The target is pyridoxamine 5'-phosphate oxidase from Thermoclostridium caenicola.

Target sequence: MEISYEALEQEILAKLGESAVMALATCAGGRVTARNMSFVFNGLKAAFQTSAASMKISQIRENLRVALCMENIQIEGTAAILGHPYDIPWFREKYSRLHQGSFETYSWLDDECVVEVEPTLISLWKYSDGRPAIERLSVAEKKAFRDEVPLVGTRRDR

Starting nanobody, numbered sequentially along the chain: QVQLQESGGGLVQAGGSLRLSCAASGRIDSSIVMGWFRKAPGKEREFVAAIRRRRDGAYYADSVKGRFAFSRDNAKNTVYLQMNSLKPEDTAVYYCVAARRETNDDGDARAIFYWGQGTQVTVSS

Here is the predicted structure of the unmutated complex.
Amino acid sequence: MEISYEALEQEILAKLGESAVMALATCAGGRVTARNMSFVFNGLKAAFQTSAASMKISQIRENLRVALCMENIQIEGTAAILGHPYDIPWFREKYSRLHQGSFETYSWLDDECVVEVEPTLISLWKYSDGRPAIERLSVAEKKAFRDEVPLVGTRRDR
Amino acid sequence: QVQLQESGGGLVQAGGSLRLSCAASGRIDSSIVMGWFRKAPGKEREFVAAIRRRRDGAYYADSVKGRFAFSRDNAKNTVYLQMNSLKPEDTAVYYCVAARRETNDDGDARAIFYWGQGTQVTVSS
């Protein structure tokens, strides 16, 4: 069922806020790895920093598709490896304020880089009157959908 | 192992200038990056400046940008911090830091930090 894109977008923005710790999944060559990362948000666009020498960066260089997860929300998107944290103004402002300890300890290191995630699909699991539902924001299509999960174990293939 | 020796601290009036030096010795190679931190009484240690690897340039904390200048002398394995337009808020112990990035067992890169003993800078009003 199609629902309001703007209404769901605002709900997601409120849930994310300016920063969150989310699990980041990266994949290359059939190998999936995941770890918690400290994110900052500019609208629905997410960003974190890490060493350019890390495994997650080598995976992103081979496969830019990533997923983020916390609580009842999953973000699927594409990662772009940007420059140094000090050279990305919106990231520097937010990260230095919202993750001050990590910024002071690591952001000055020469091989630290910012990774920006452009969302493509955001999913929320919800319950209403004991019934599970999944609401999806398709960022690329600018559309939002709600799918209710049947009570009697019927599955939807897709 | 890396050893760091700072010098050049002292007492200066507000608006004045000082130049700090840090000589590095031991296992110095191209993987080492160097910078400056400071610790004021009652405050957490904070970043001041660090070198860019590819050119003579640096990253600066916002509180010192435009007033402090980082430079290096590769022949002497020495870095400098030129501190101009000093303010009472700049009063702190200044530490030279060196960091080396190594890959850990998980395939993540970790930083190993080496610290100098610190040099006192006092800016009177």

Nothing here rests on measurement, as every structure and every effect on binding is a prediction.

## Trial 1: R101E

R101E, in the nanobody's CDR3, is predicted to bind far worse than the starting design. The arginine lies against the target's S51 and D111 and forms salt bridges with D111 and E112. The glutamate variant cannot be placed reliably on the target, but a negative charge facing two carboxylates would probably be repelled.

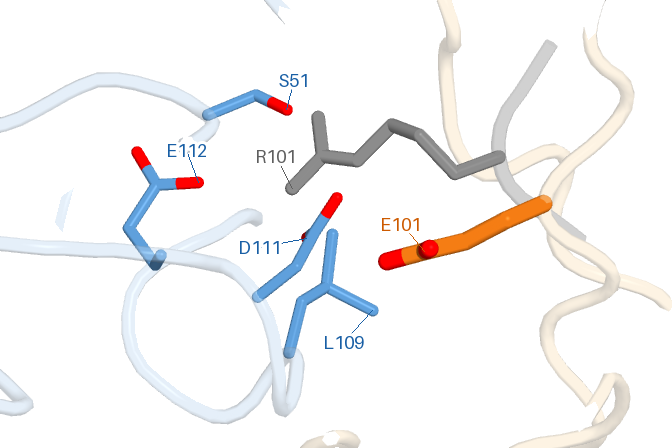
R101E, laid onto the earlier design's pose, is shown with target S51, L109, D111 and E112 (old side chain gray, new orange, target residues blue). Throughout, dashed lines are the polar contacts of just the one model drawn; only those that persist from model to model count as bonds in the text.

## Trial 2: R53Q

With R53Q in CDR2, predicted binding is essentially unchanged. The arginine rests on the target's D110 and shares a backbone hydrogen bond with it, whereas glutamine only grazes it. A close approach of like charges, binder K65 and target R92, also disappears, which may offset the loss. The starting sequence remains the working design.

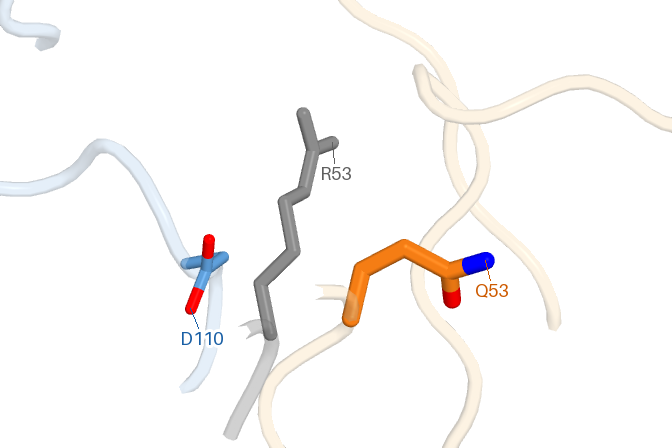
R53Q is shown beside target D110.

## Trial 3: F113L

F113L, in CDR3, reduces predicted binding. Phenylalanine fits against the target's T105, Y106, W108 and L109, while leucine keeps no stable contact. Backbone hydrogen bonds from binder F47 to target E104 and binder Y60 to target R92 also go, although binder A111 now meets Y106. The patch seems to need a broad ring.

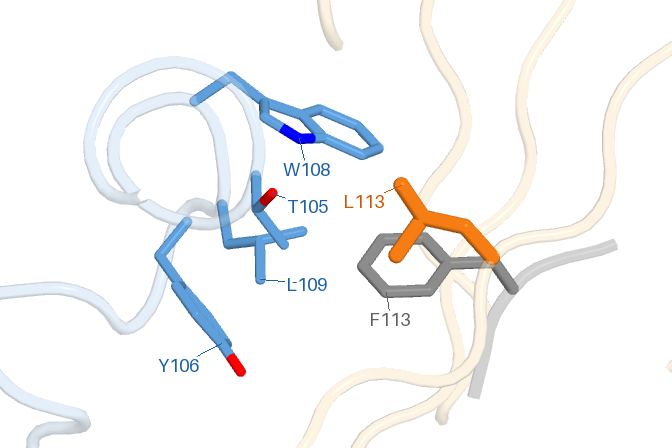
F113L is shown with target T105, Y106, W108 and L109.

## Trial 4: A109V

A109V, also in CDR3, is predicted to bind more tightly. Alanine touches only the target's A53, while valine reaches S51 and S54 too, plausibly filling spare room. Elsewhere, binder Y59 gains packing and a hydrogen bond with target D110, binder R53 stops packing there, and binder K65 no longer crowds target R92. This variant becomes the working design.

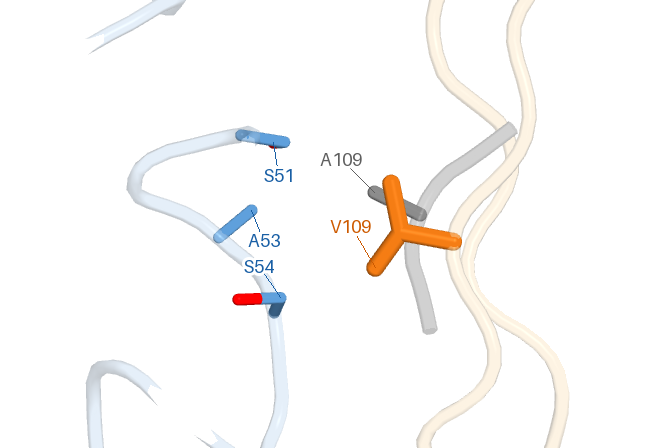
A109V is shown with target S51, A53 and S54.

## Trial 5: R101Y

R101Y scores far below the working design in predicted binding. Tyrosine preserves the arginine's packing on the target's S51, L109 and D111, but offers only a hydrogen bond to E112 in place of the salt bridges. A new salt bridge from binder R53 to D111 does not compensate. Filling this space is apparently insufficient without positive charge.

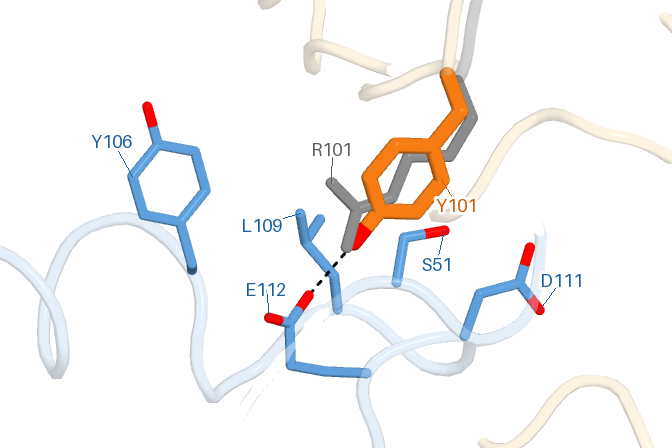
R101Y is shown with target S51, Y106, L109, D111 and E112.

## Trial 6: F113I

Predicted binding is greatly reduced by F113I. Isoleucine merely brushes the target's T105 and W108, leaving Y106 and L109 behind. Binder F47 loses its hydrogen bond to target E104, and binder Y59 lets go of target D110, although binder R45 and R53 form salt bridges with those respective acids. Like leucine, isoleucine is hydrophobic but seems unable to replace a flat aromatic face.

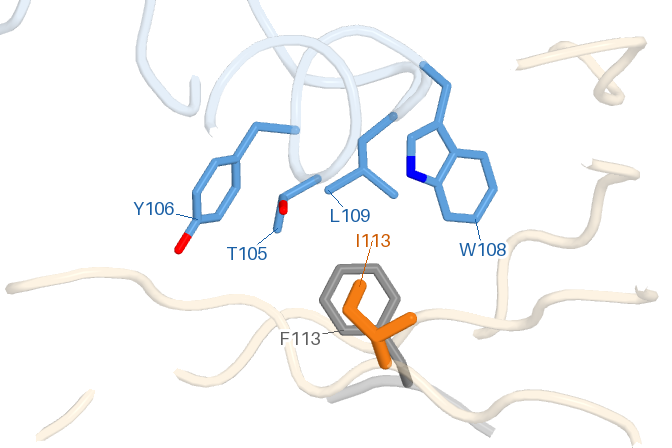
F113I is shown with target T105, Y106, W108 and L109.

## Trial 7: R101F

The R101F variant is predicted to bind much more weakly. No trustworthy bound arrangement emerges, so its contacts cannot be read. Phenylalanine can form neither arginine's salt bridges nor tyrosine's hydrogen bond, and the result fits a need for positive charge beside the target's D111 and E112.

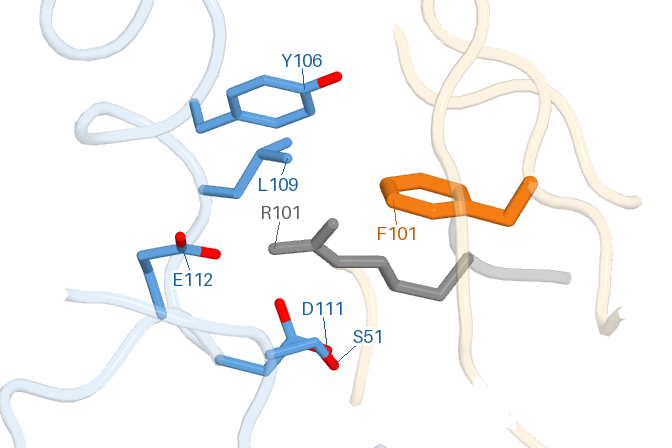
R101F is shown with target S51, Y106, L109, D111 and E112.

## Trial 8: G107L

G107L, in CDR3, is predicted to bind worse. Glycine lightly touches the target's S54 and M55, and leucine adds packing against its T33 and M55. However, binder Y59 loses its hold on target D110. The loop may depend on glycine's backbone freedom, so that added bulk shifts the fit elsewhere.

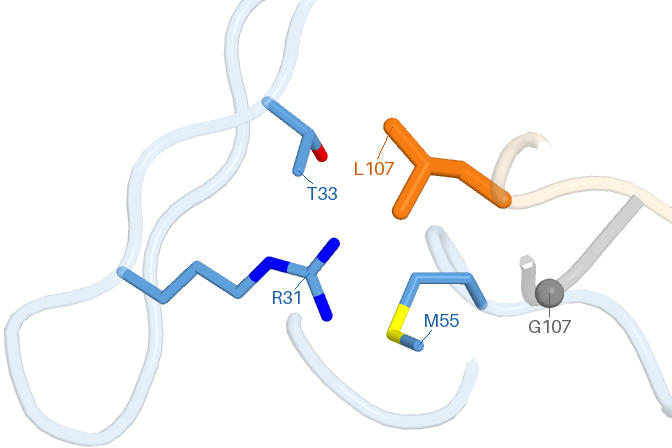
G107L is shown with target R31, T33 and M55.

## Trial 9: G35K

G35K, in CDR1, sharply reduces predicted binding. The glycine sits at the edge of contact with the target's W108, which is surrounded by hydrophobic binder residues. The lysine variant has no dependable modelled position. A long, charged side chain probably intrudes on the space the tryptophan needs.

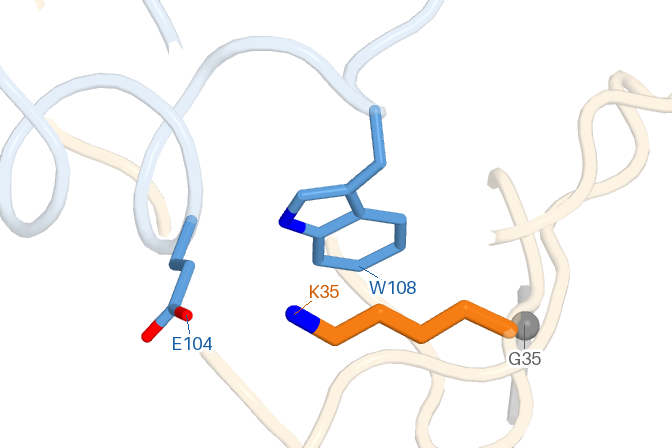
G35K is shown with target E104 and W108.

## Trial 10: Y59F

With Y59F in CDR2, the nanobody is predicted to bind more weakly. Both rings lie against the target's H84 and Y86, and phenylalanine also reaches W108. Without the hydroxyl, however, the hydrogen bond and packing with target D110 vanish. That polar link appears to be worth more than the added hydrophobic contact.

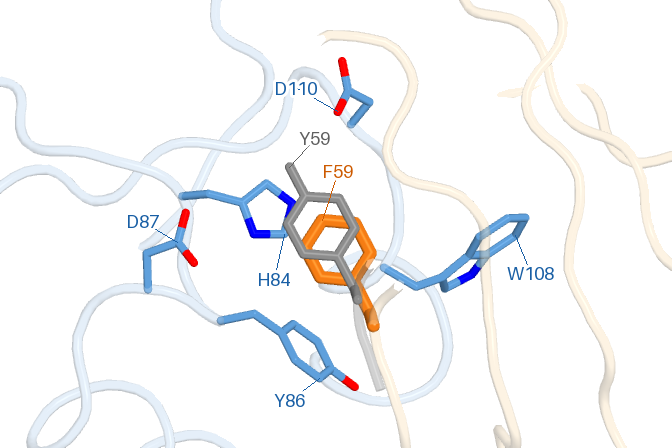
Y59F is shown with target H84, Y86, D87, W108 and D110.

## Trial 11: D106T

The CDR3 mutation D106T scores below the working design in predicted binding. Aspartate only skims the target's M55, and threonine skims M55 and R31. Binder Y59 loses its contacts with target D110, while binder R53 resumes packing there. The faint local contacts do not explain the result, so the effect may be indirect.

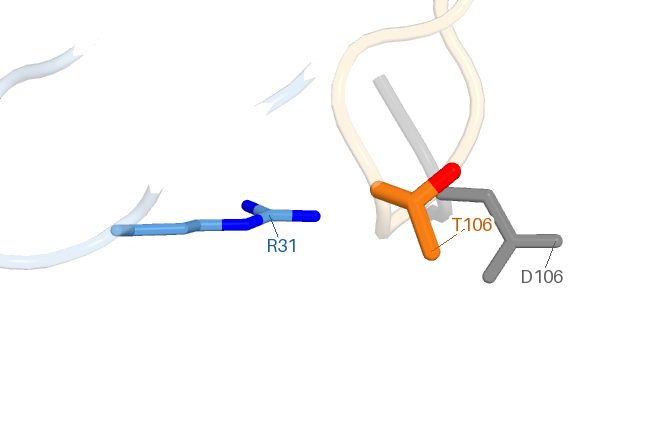
D106T is shown beside target R31.

## Trial 12: Y59R

Y59R is predicted to bind far worse. Arginine stays against the target's H84 and forms salt bridges with D87 and D110, but gives up tyrosine's packing on Y86. Binder R52 loses its own salt bridge to D87, and the backbone hydrogen bonds of binder F47 and Y60 disappear. Together with Y59F, this suggests that the position needs both ring and hydroxyl.

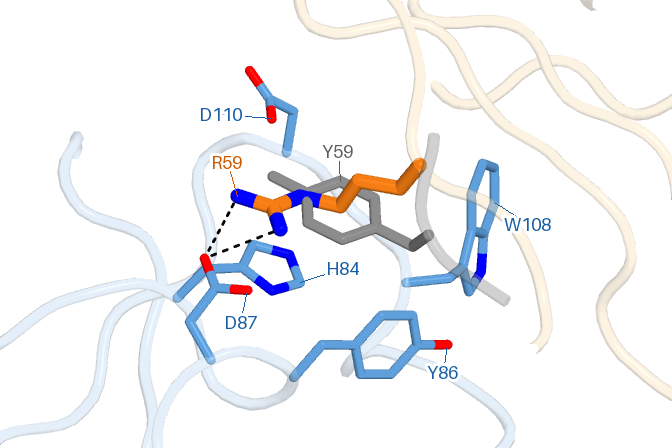
Y59R is shown with target H84, Y86, D87, W108 and D110.

## Trial 13: T103R

T103R, in CDR3, improves predicted binding. Threonine makes no lasting contact, whereas the longer arginine hydrogen-bonds to the backbone of the target's A53. Binder R101 gains a hydrogen bond to target S51 while leaving L109, and binder D108 packs on target M55 and hydrogen-bonds to its backbone. The added reach may help seat the whole loop. The working design now carries A109V and T103R.

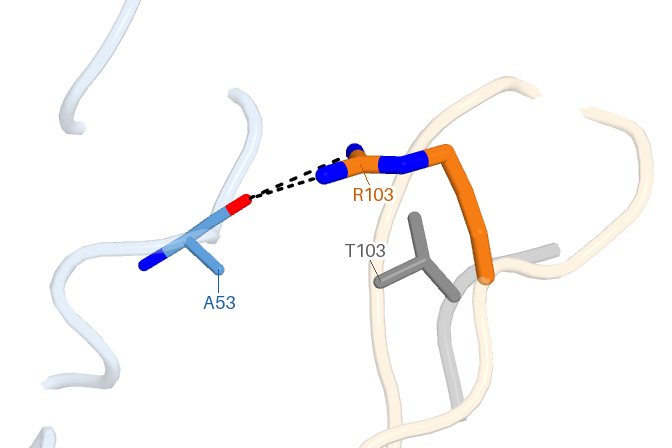
T103R is shown beside target A53.

## Trial 14: R52S

Predicted binding is reduced by R52S in CDR2. Arginine forms a salt bridge with the target's D87, while the short, neutral serine only grazes D110. Binder Y59 also stops packing on D110, and binder R101 loses its hydrogen bond to target S51. The missing charge pair is the likeliest cause.

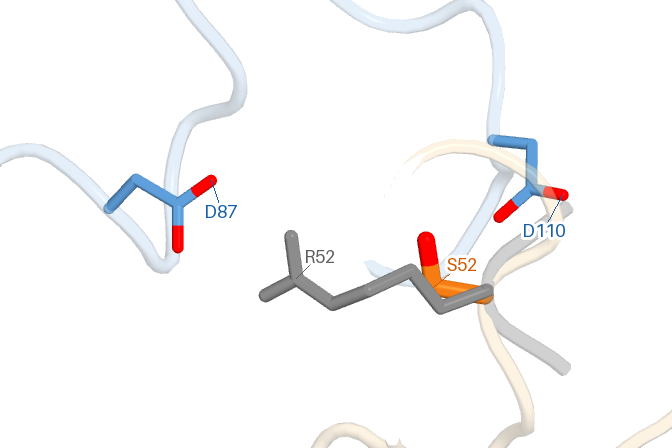
R52S is shown with target D87 and D110.

## Trial 15: R53Q

R53Q, made this time alongside A109V and T103R, is predicted to bind worse. Glutamine retains both the packing and the backbone hydrogen bond with the target's D110, so the local contacts give no explanation. Farther away, binder R101 loses its hydrogen bond to target S51, and binder D108 stops packing on target M55. Comparison with trial 2 suggests that a mutation's cost depends on the surrounding sequence.

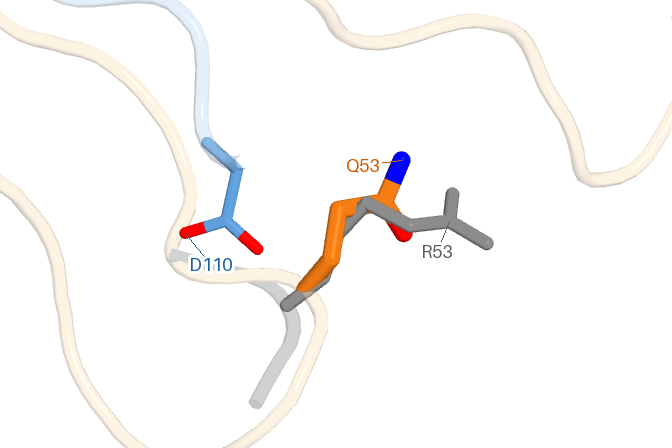
R53Q is shown beside target D110.

## Trial 16: Y59F

Y59F, made in the current working design, reduces predicted binding. As in trial 10, phenylalanine keeps the target's H84 and Y86 and gains W108, but loses D110. The hydrogen bond from binder R101 to target S51 also goes. The same result in two backgrounds strengthens the case for the hydroxyl.

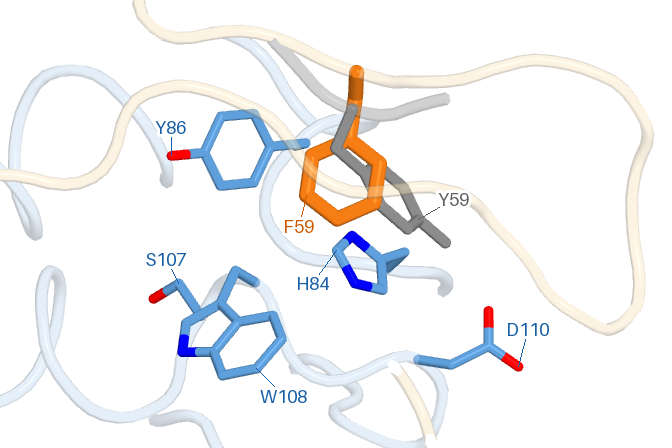
Y59F is shown with target H84, Y86, S107, W108 and D110.

## The final design and its interface

The best design overall carries A109V and T103R. It is predicted to bind far better than the start, and its interface is modelled with confidence.

Final sequence: QVQLQESGGGLVQAGGSLRLSCAASGRIDSSIVMGWFRKAPGKEREFVAAIRRRRDGAYYADSVKGRFAFSRDNAKNTVYLQMNSLKPEDTAVYYCVAARRERNDDGDVRAIFYWGQGTQVTVSS

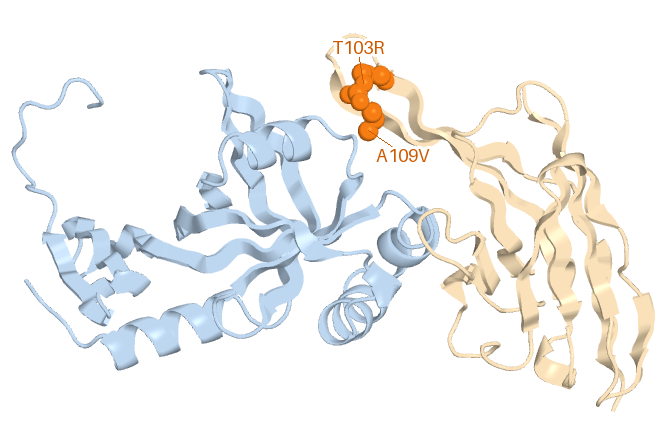
The final complex is shown with the target pale blue, the binder pale orange and the side chains that differ from the start as orange spheres.

The predictions favor a hydrophobic pocket around the target's W108, formed by binder V33, F37, F47, A50, V97, A99 and F113. Of these, only F113 is tested, and its ring is preferred to leucine or isoleucine. Nearby, binder G35 is best kept free of a long, charged side chain.

At the target's acidic residues, the predictions favor binder R101 against D111 and E112, R52 against D87, and a retained R53 beside D110. Binder position 59 calls for tyrosine, with its ring on target H84 and Y86 and its hydroxyl toward D110. Along the target's A53 to M55 stretch, the binder benefits from the modest bulk of V109 and the hydrogen-bonding reach of R103, with D106 and G107 left as they are.

The changes to avoid are those that remove charge from binder R101 or R52, take the ring from F113, or give up either feature of Y59. New packing or salt bridges are a poor trade in these predictions when they displace such established contacts.